Changes to a minibinder against a bacterial cupin domain-containing protein

Target sequence: MAIEIVDVTGLARDVKKRKVIMNTRKMHAWEHYLAEPGDHTDMHCHPGDQTFMVLEGECTMRFPDGGESVMKPGVVALIEGGSFYQLVNTHDGPTVLMGTRTGPNAANQHINHETRENTRAPSDREAKVLGV

Starting binder sequence, 76 residues: SKMLKKLIKDGKKSARNLIKNFKVTEDQVDKEAEFVVSLVFMKNGIMPDESNPKIAKMFEKTLEAVKKKLRKLLAQ

In silico complex, binder last:
């Protein structure tokens, strides 16, 4: 199948957690669900280029220098590989984002800003398929 | 090659694990096979780079073996 179509917000509301929704050898897409006000990622980066778009709610992107950018629905960010950021749910309720990134999901890395270590863990699905 | 044989062996093992743990239907075989092979390649330290002819050939051969295995398992 060369065309995939997904209702991202409907899926995110049902699943209520991060889920990869599209995955090819050249790129992957996921939804990211930040359920509670103040829910956040660590400060991190990826080797691949990516975009984030807020679909519902409001997200604030923080940078290592203390800078911030507010993202409301319809706002998209391009994050080139190696650029550090943190996502924070600054909405009074859940925030739903959609992301896209270069390469297959299996090749992704999650590099912590403080430690510079790759903290990517396989998903439960990946772990069961690999038998780990 | 030794690496191709290992990738196919790992791919078939992962195909069995997929079917054991998750419901997969016939129309999902192609997508699930690509997921399995990409995961197996990365486990073995190989980026599935379509622009590298040797890697692309290994990926396609492993993909066909995994698709065949998945279909066989679904027929049981």

All structures here were computed rather than measured, so every effect on binding is a prediction.

Candidate 1. E32G and M42R were made together in helix 2 of the starting binder. E32 had formed a salt bridge with target R125, and M42 had lain against target A106 and A107. Scoring the pair suggested much poorer binding, and no reliable complex emerged. Glycine removes the charge and favors helices poorly, while arginine brings a long, charged side chain to a small nonpolar patch. Either could have been responsible.

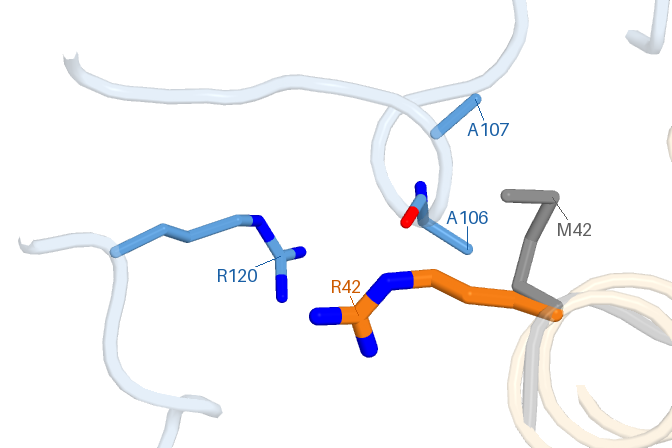
M42R near target A106, A107 and R120, with the variant overlaid on the earlier pose (old side chain gray, new one orange, target residues blue). Throughout, dashed lines are the polar contacts of just the one model drawn; the discussion ignores those that don't recur across predictions.

Candidate 2. E50R reversed the charge of a binder loop residue that had rested against target R25 and formed salt bridges with both R25 and K26. Given this change, the variant was expected to fall far short of the parent sequence, still the starting binder. It could not be placed on the target with confidence, probably because attraction to two basic residues had become repulsion.

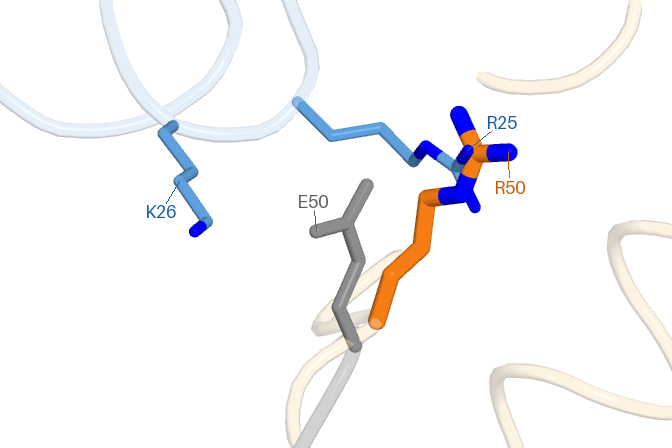
E50R beside target R25 and K26, with the variant overlaid on the earlier pose.

Candidate 3. N21H in helix 1 was combined with M42A in helix 2. N21 had touched target K128, and M42 target A106 and A107. The variant showed better predicted binding and became the parent sequence. Both new residues kept the old partners. Elsewhere, binder K31 gained a hydrogen bond to the backbone of target N23, while binder E34 gained one to the backbone of target R25 and a contact with T24. The smaller alanine may have let helix 2 settle closer, but neither change was tested alone.

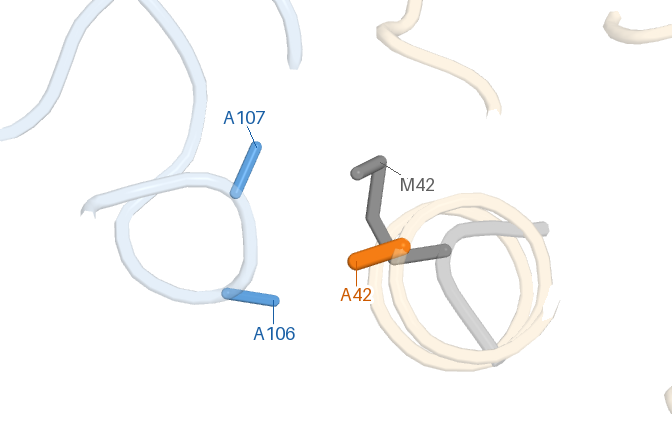
M42A with target A106 and A107.

Candidate 4. K31R altered a helix 2 lysine that had a salt bridge to target E4 and the hydrogen bond to target N23. Versus the parent sequence, the variant was probably an equally good binder, and it was not adopted. Arginine kept the salt bridge but not the hydrogen bond, suggesting that a long, positive side chain was sufficient here.

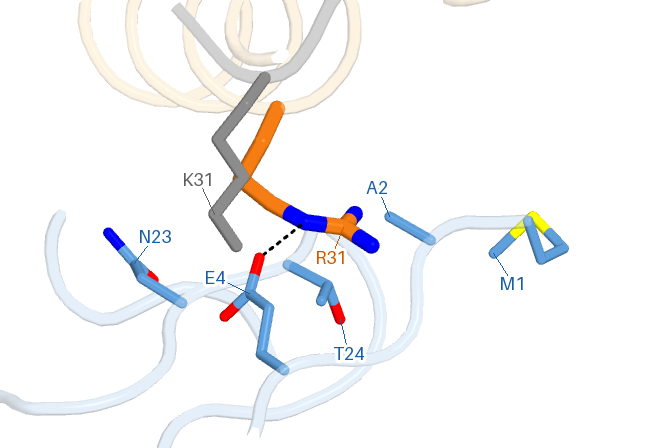
K31R with target M1, A2, E4, N23 and T24.

Candidate 5. L39M changed a helix 2 leucine nestled among target A106, E126, V129 and L130. Scoring L39M suggested much poorer binding. Methionine reached the same four residues, but the contacts that binder K31 and E34 had gained in candidate 3 disappeared. Hydrophobicity alone seemed insufficient: the compact, branched leucine may have seated the helix in a way that a flexible, unbranched chain could not.

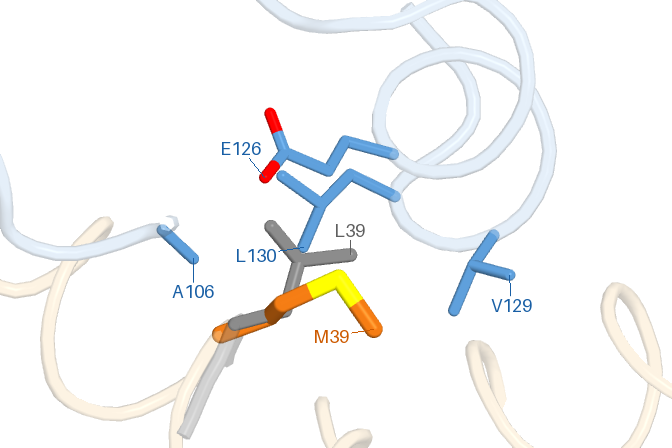
L39M among target A106, E126, V129 and L130.

Candidate 6. L39Y put an aromatic ring in place of the same leucine, against the same four target residues. Given L39Y, the variant was expected to bind far more weakly than the parent sequence. Tyrosine kept those neighbors and binder F35 picked up target N23, but the same K31 and E34 contacts were lost. The ring was probably too bulky for a site that suited leucine's shape.

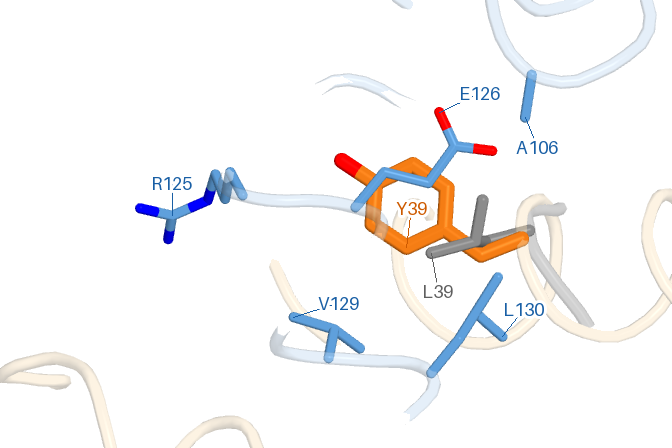
L39Y with target A106, R125, E126, V129 and L130.

Candidate 7. E32D shortened the helix 2 acid that paired with target R125. The variant showed poorer predicted binding. Aspartate still made the salt bridge, yet binder K31 and E34 again lost their contacts with target N23, T24 and the R25 backbone. Reaching R125 with a shorter side chain may have shifted the helix, and aspartate is also less favorable in helices than glutamate.

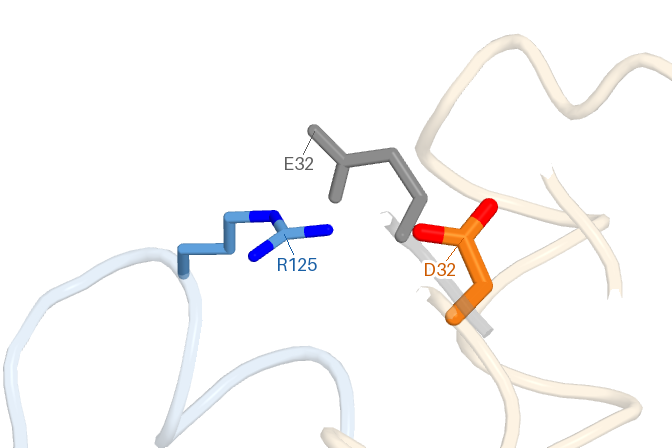
E32D with target R125.

Candidate 8. E34V and L39Q were combined in helix 2. E34 had touched target T24 and held R25 by a salt bridge and a backbone hydrogen bond, while L39 had occupied its site by target V129 and L130. Versus the parent sequence, this was probably a much weaker binder. V34 only grazed target N23, T24 and R25. Q39 hydrogen-bonded to target E126 but lost V129. Binder E50 also lost its salt bridge to R25, and K31 its bond to N23. Removing an acid and making a nonpolar position polar were both plausible costs, and they could not be separated.

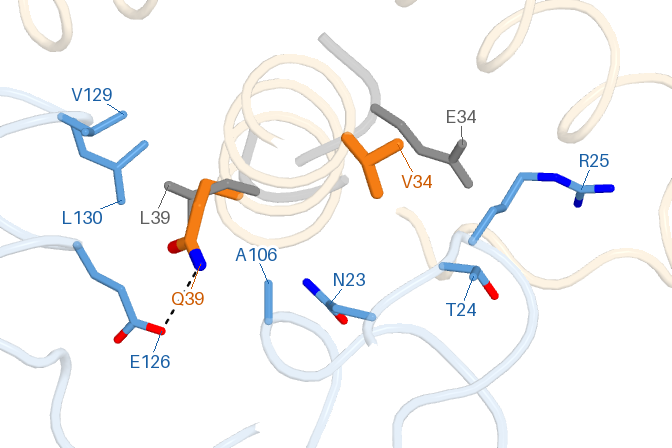
L39Q and E34V with target N23, T24, R25, A106, E126, V129 and L130.

Candidate 9. L18K replaced a helix 1 leucine that had lain against target V129. Scoring L18K suggested much poorer binding, with no dependable bound arrangement. Lysine probably disrupted the nonpolar cover over V129, and it would also have brought a positive charge near target R125.

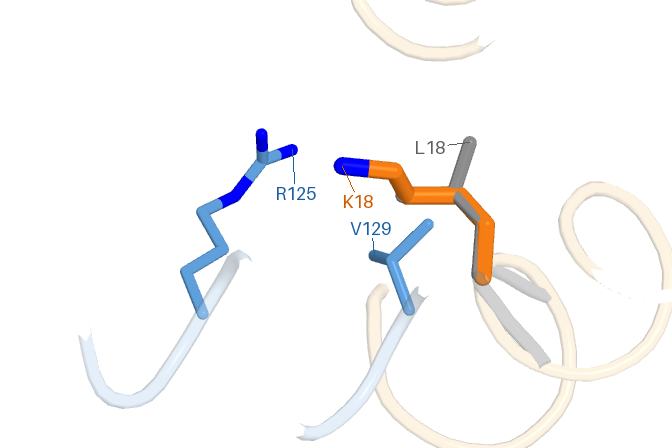
L18K near target R125 and V129, with the variant overlaid on the earlier pose.

Candidate 10. K31T substituted a short, neutral residue for the helix 2 lysine that engaged target E4 and N23. Given K31T, the variant was expected to fall short of the parent sequence. Threonine made no lasting contact with the target, and binder E34 lost T24 and its hydrogen bond to the R25 backbone. Since arginine had been tolerated, length or charge likely mattered, although threonine's branching could also have strained the helix.

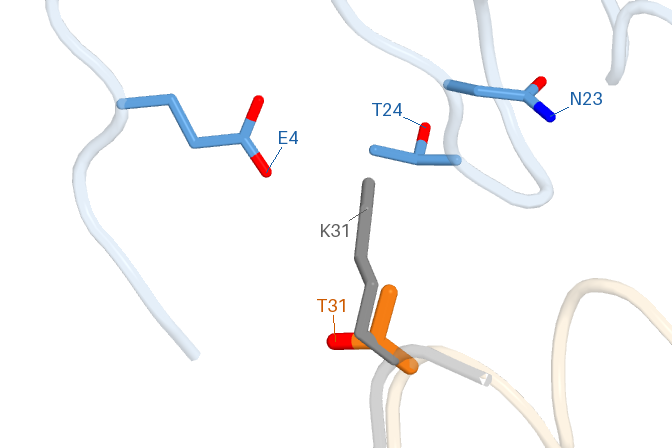
K31T with target E4, N23 and T24.

Candidate 11. M47F changed a binder loop residue that had touched target A107. The variant showed better predicted binding and became the parent sequence. The ring lay against target P47, G48 and G103, and binder F35 and S38 gained contact with target A106. Proline and glycine offer a surface well suited to a flat ring, which apparently outweighed the loss of binder K31's links to target E4 and N23 and of the E34 contact with target T24.

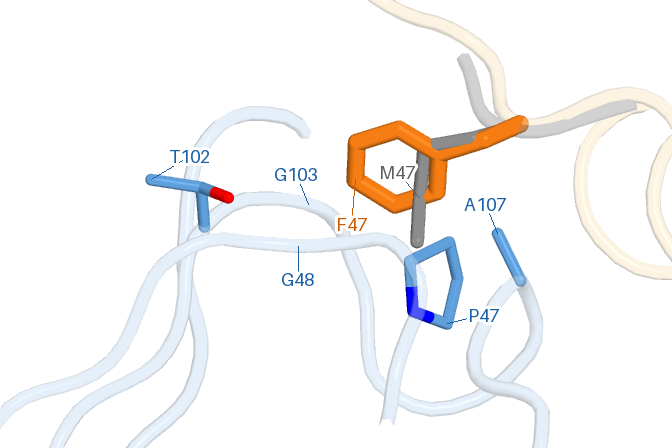
Binder M47F with target P47, G48, T102, G103 and A107, with the old binder overlaid on the new pose.

Candidate 12. E34K reversed the charge of the helix 2 glutamate, which in this parent sequence simply rested against target R25. Versus the parent sequence, the variant was probably a far weaker binder. Lysine made almost no contact with R25. Repulsion was the likely reason, consistent with E50R beside the same arginine.

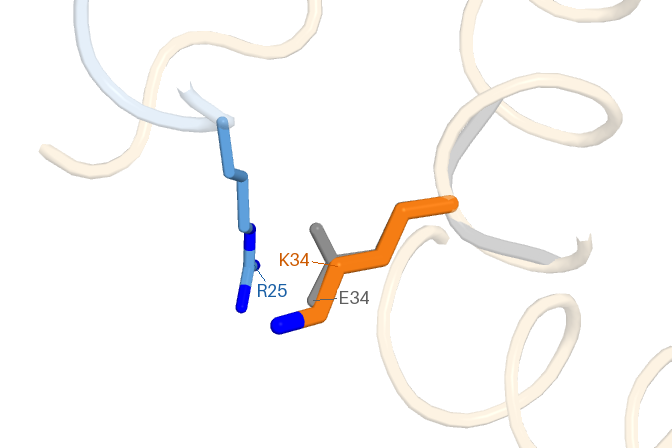
E34K with target R25.

Candidate 13. S38F enlarged a helix 2 serine that had touched target P104, A106 and A107. Scoring S38F suggested better binding, and the variant became the parent sequence. Phenylalanine kept all three partners and extended to target R25. Binder E34 regained its salt bridge with R25, and binder F47 touched target A107 while leaving G103. Binder E50 and F59 lost their packing against target K26 and R25, respectively. The ring probably filled nonpolar space that serine had left open.

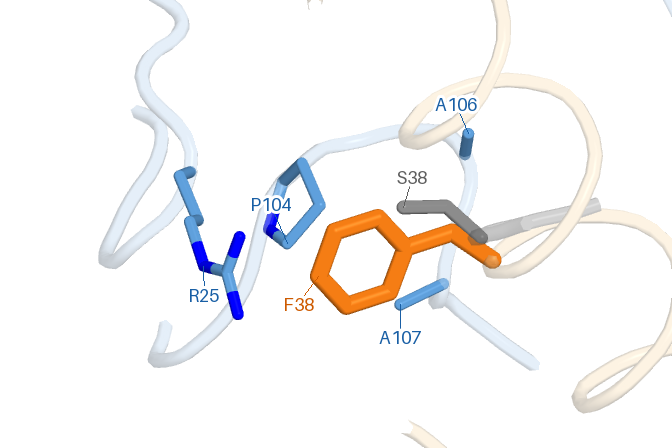
S38F with target R25, P104, A106 and A107.

Candidate 14. F47Y added a hydroxyl to the binder loop ring, which by then lay against target P47, G48, T102 and A107. Given F47Y, the variant was expected to roughly equal the parent sequence, and it was not adopted. Tyrosine kept P47 and G48 and hydrogen-bonded to T102, including its backbone, but lost A107. The new bonds may only have repaid the lost packing and the cost of taking a hydroxyl out of water.

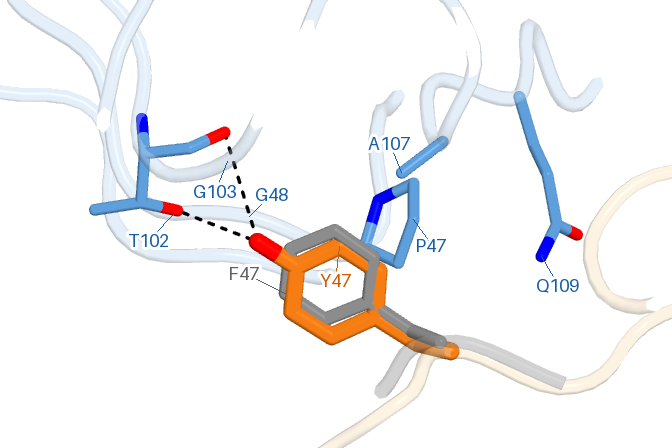
Binder F47Y with target P47, G48, T102, G103, A107 and Q109.

Candidate 15. S14L in helix 1 was paired with I46N in the loop. S14 had touched target V129 and hydrogen-bonded to its backbone, whereas I46 had only brushed target Q109. The variant showed much poorer predicted binding. L14 contacted target V129 and L130 without the hydrogen bond, and N46 had no stable target partner. Binder E34 lost target R25 and F35 lost A106, while binder K31, F35 and F38 picked up target E4, R125 and N23, respectively. The missing hydrogen bond or a less stable loop could have caused this shift, but neither change was isolated.

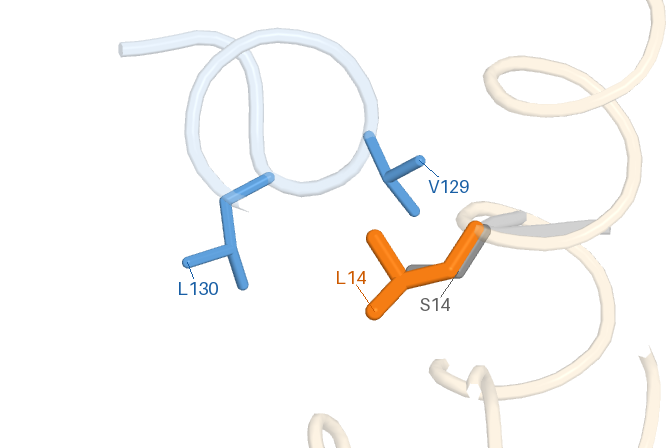
S14L with target V129 and L130, with the old binder overlaid on the new pose.

Candidate 16. F35Y in helix 2 was combined with F47Y in the loop. Binder F35 had contacted target A106 and E126, and binder F47 target P47, G48, T102 and A107. Versus the parent sequence, this was probably an equally good binder, and it was not carried forward. Y35 kept both partners, and Y47 behaved as in candidate 14. Because F47Y alone had made little difference, the hydroxyl at position 35 appeared to be tolerated without adding anything.

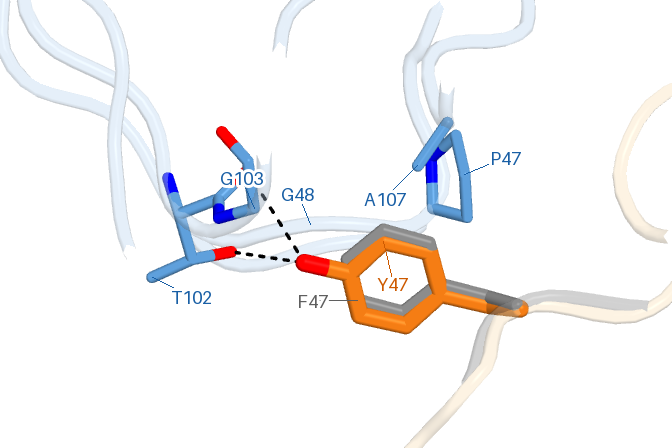
Binder F47Y with target P47, G48, T102, G103 and A107.

Candidate 17. F59W enlarged a helix 3 ring that had been at the edge of contact with target R25. Scoring F59W suggested poorer binding. Tryptophan did settle against R25, but binder E34 lost both its contact and its salt bridge there. Binder F35 traded target A106 for R125, and F38 gained target N23 and T24. The larger ring may have displaced a more useful partner of the arginine.

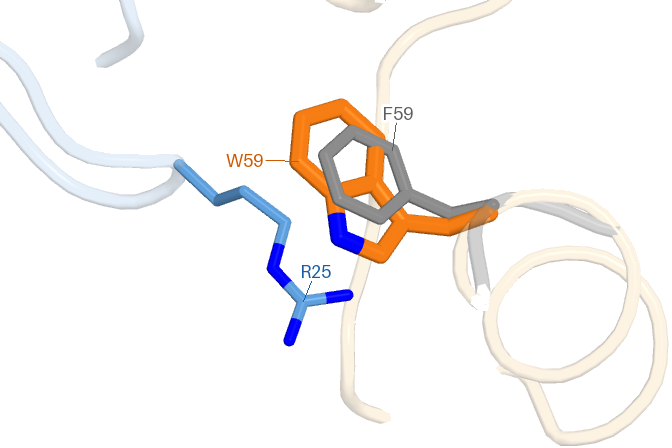
F59W with target R25, with the old binder overlaid on the new pose.

Candidate 18. F38Y added a hydroxyl to the helix 2 ring that contacted target R25, P104, A106 and A107. Given F38Y, the variant was expected to about match the parent sequence, which was retained. Tyrosine kept P104, A106 and A107 and exchanged packing on R25 for a hydrogen bond. The ring, rather than its tip, seemed to supply the benefit.

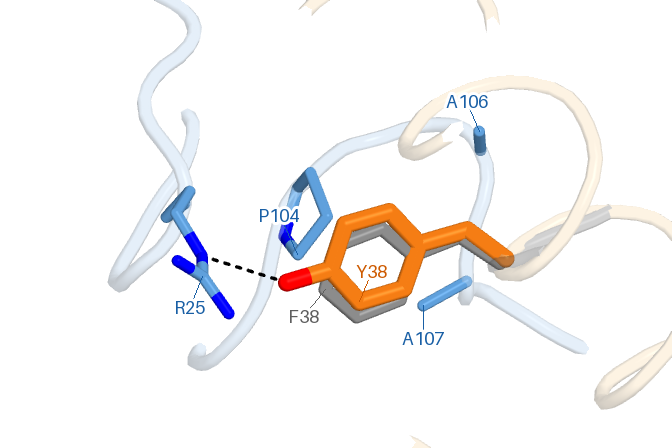
F38Y with target R25, P104, A106 and A107.

Candidate 13 was the best design overall, carrying N21H, S38F, M42A and M47F. Its interface was modeled with confidence, and it was predicted to bind far better than the starting binder.

Final binder sequence: SKMLKKLIKDGKKSARNLIKHFKVTEDQVDKEAEFVVFLVFAKNGIFPDESNPKIAKMFEKTLEAVKKKLRKLLAQ

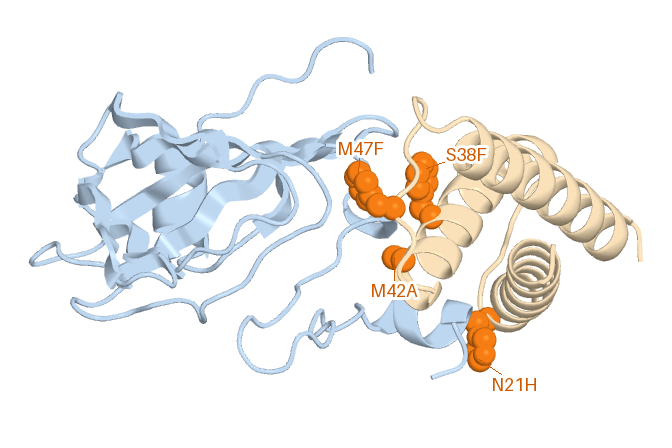
The whole final complex, with the target pale blue, the binder pale orange and the side chains that differ from the start as orange spheres.

The predictions favored a nonpolar center flanked by acids. Target V129 and L130 were covered by binder L18, L39 and K43, with S14 and N17 hydrogen-bonding to the V129 backbone. Leucine was preferred to lysine at position 18 and to both methionine and tyrosine at 39. Binder H21 and F22 lay against target K128, and F35 bridged target A106 and E126.

Aromatic rings were favored at binder position 38, over target P104, A106 and A107, and at 47, over target P47, G48 and T102. Tyrosine served about as well as phenylalanine at these positions and apparently at 35. Alanine suited position 42, though it was only tested alongside H21.

Target R125 and R25 were best met by glutamates at binder positions 32 and 34, respectively. The predictions argued against positive charge at 34 or 50, aspartate at 32, threonine in place of lysine or arginine at 31, tryptophan at 59, and the combination of S14L and I46N. Filling open nonpolar surface with a ring was favored, while extra hydrogen bonds alone brought no predicted gain.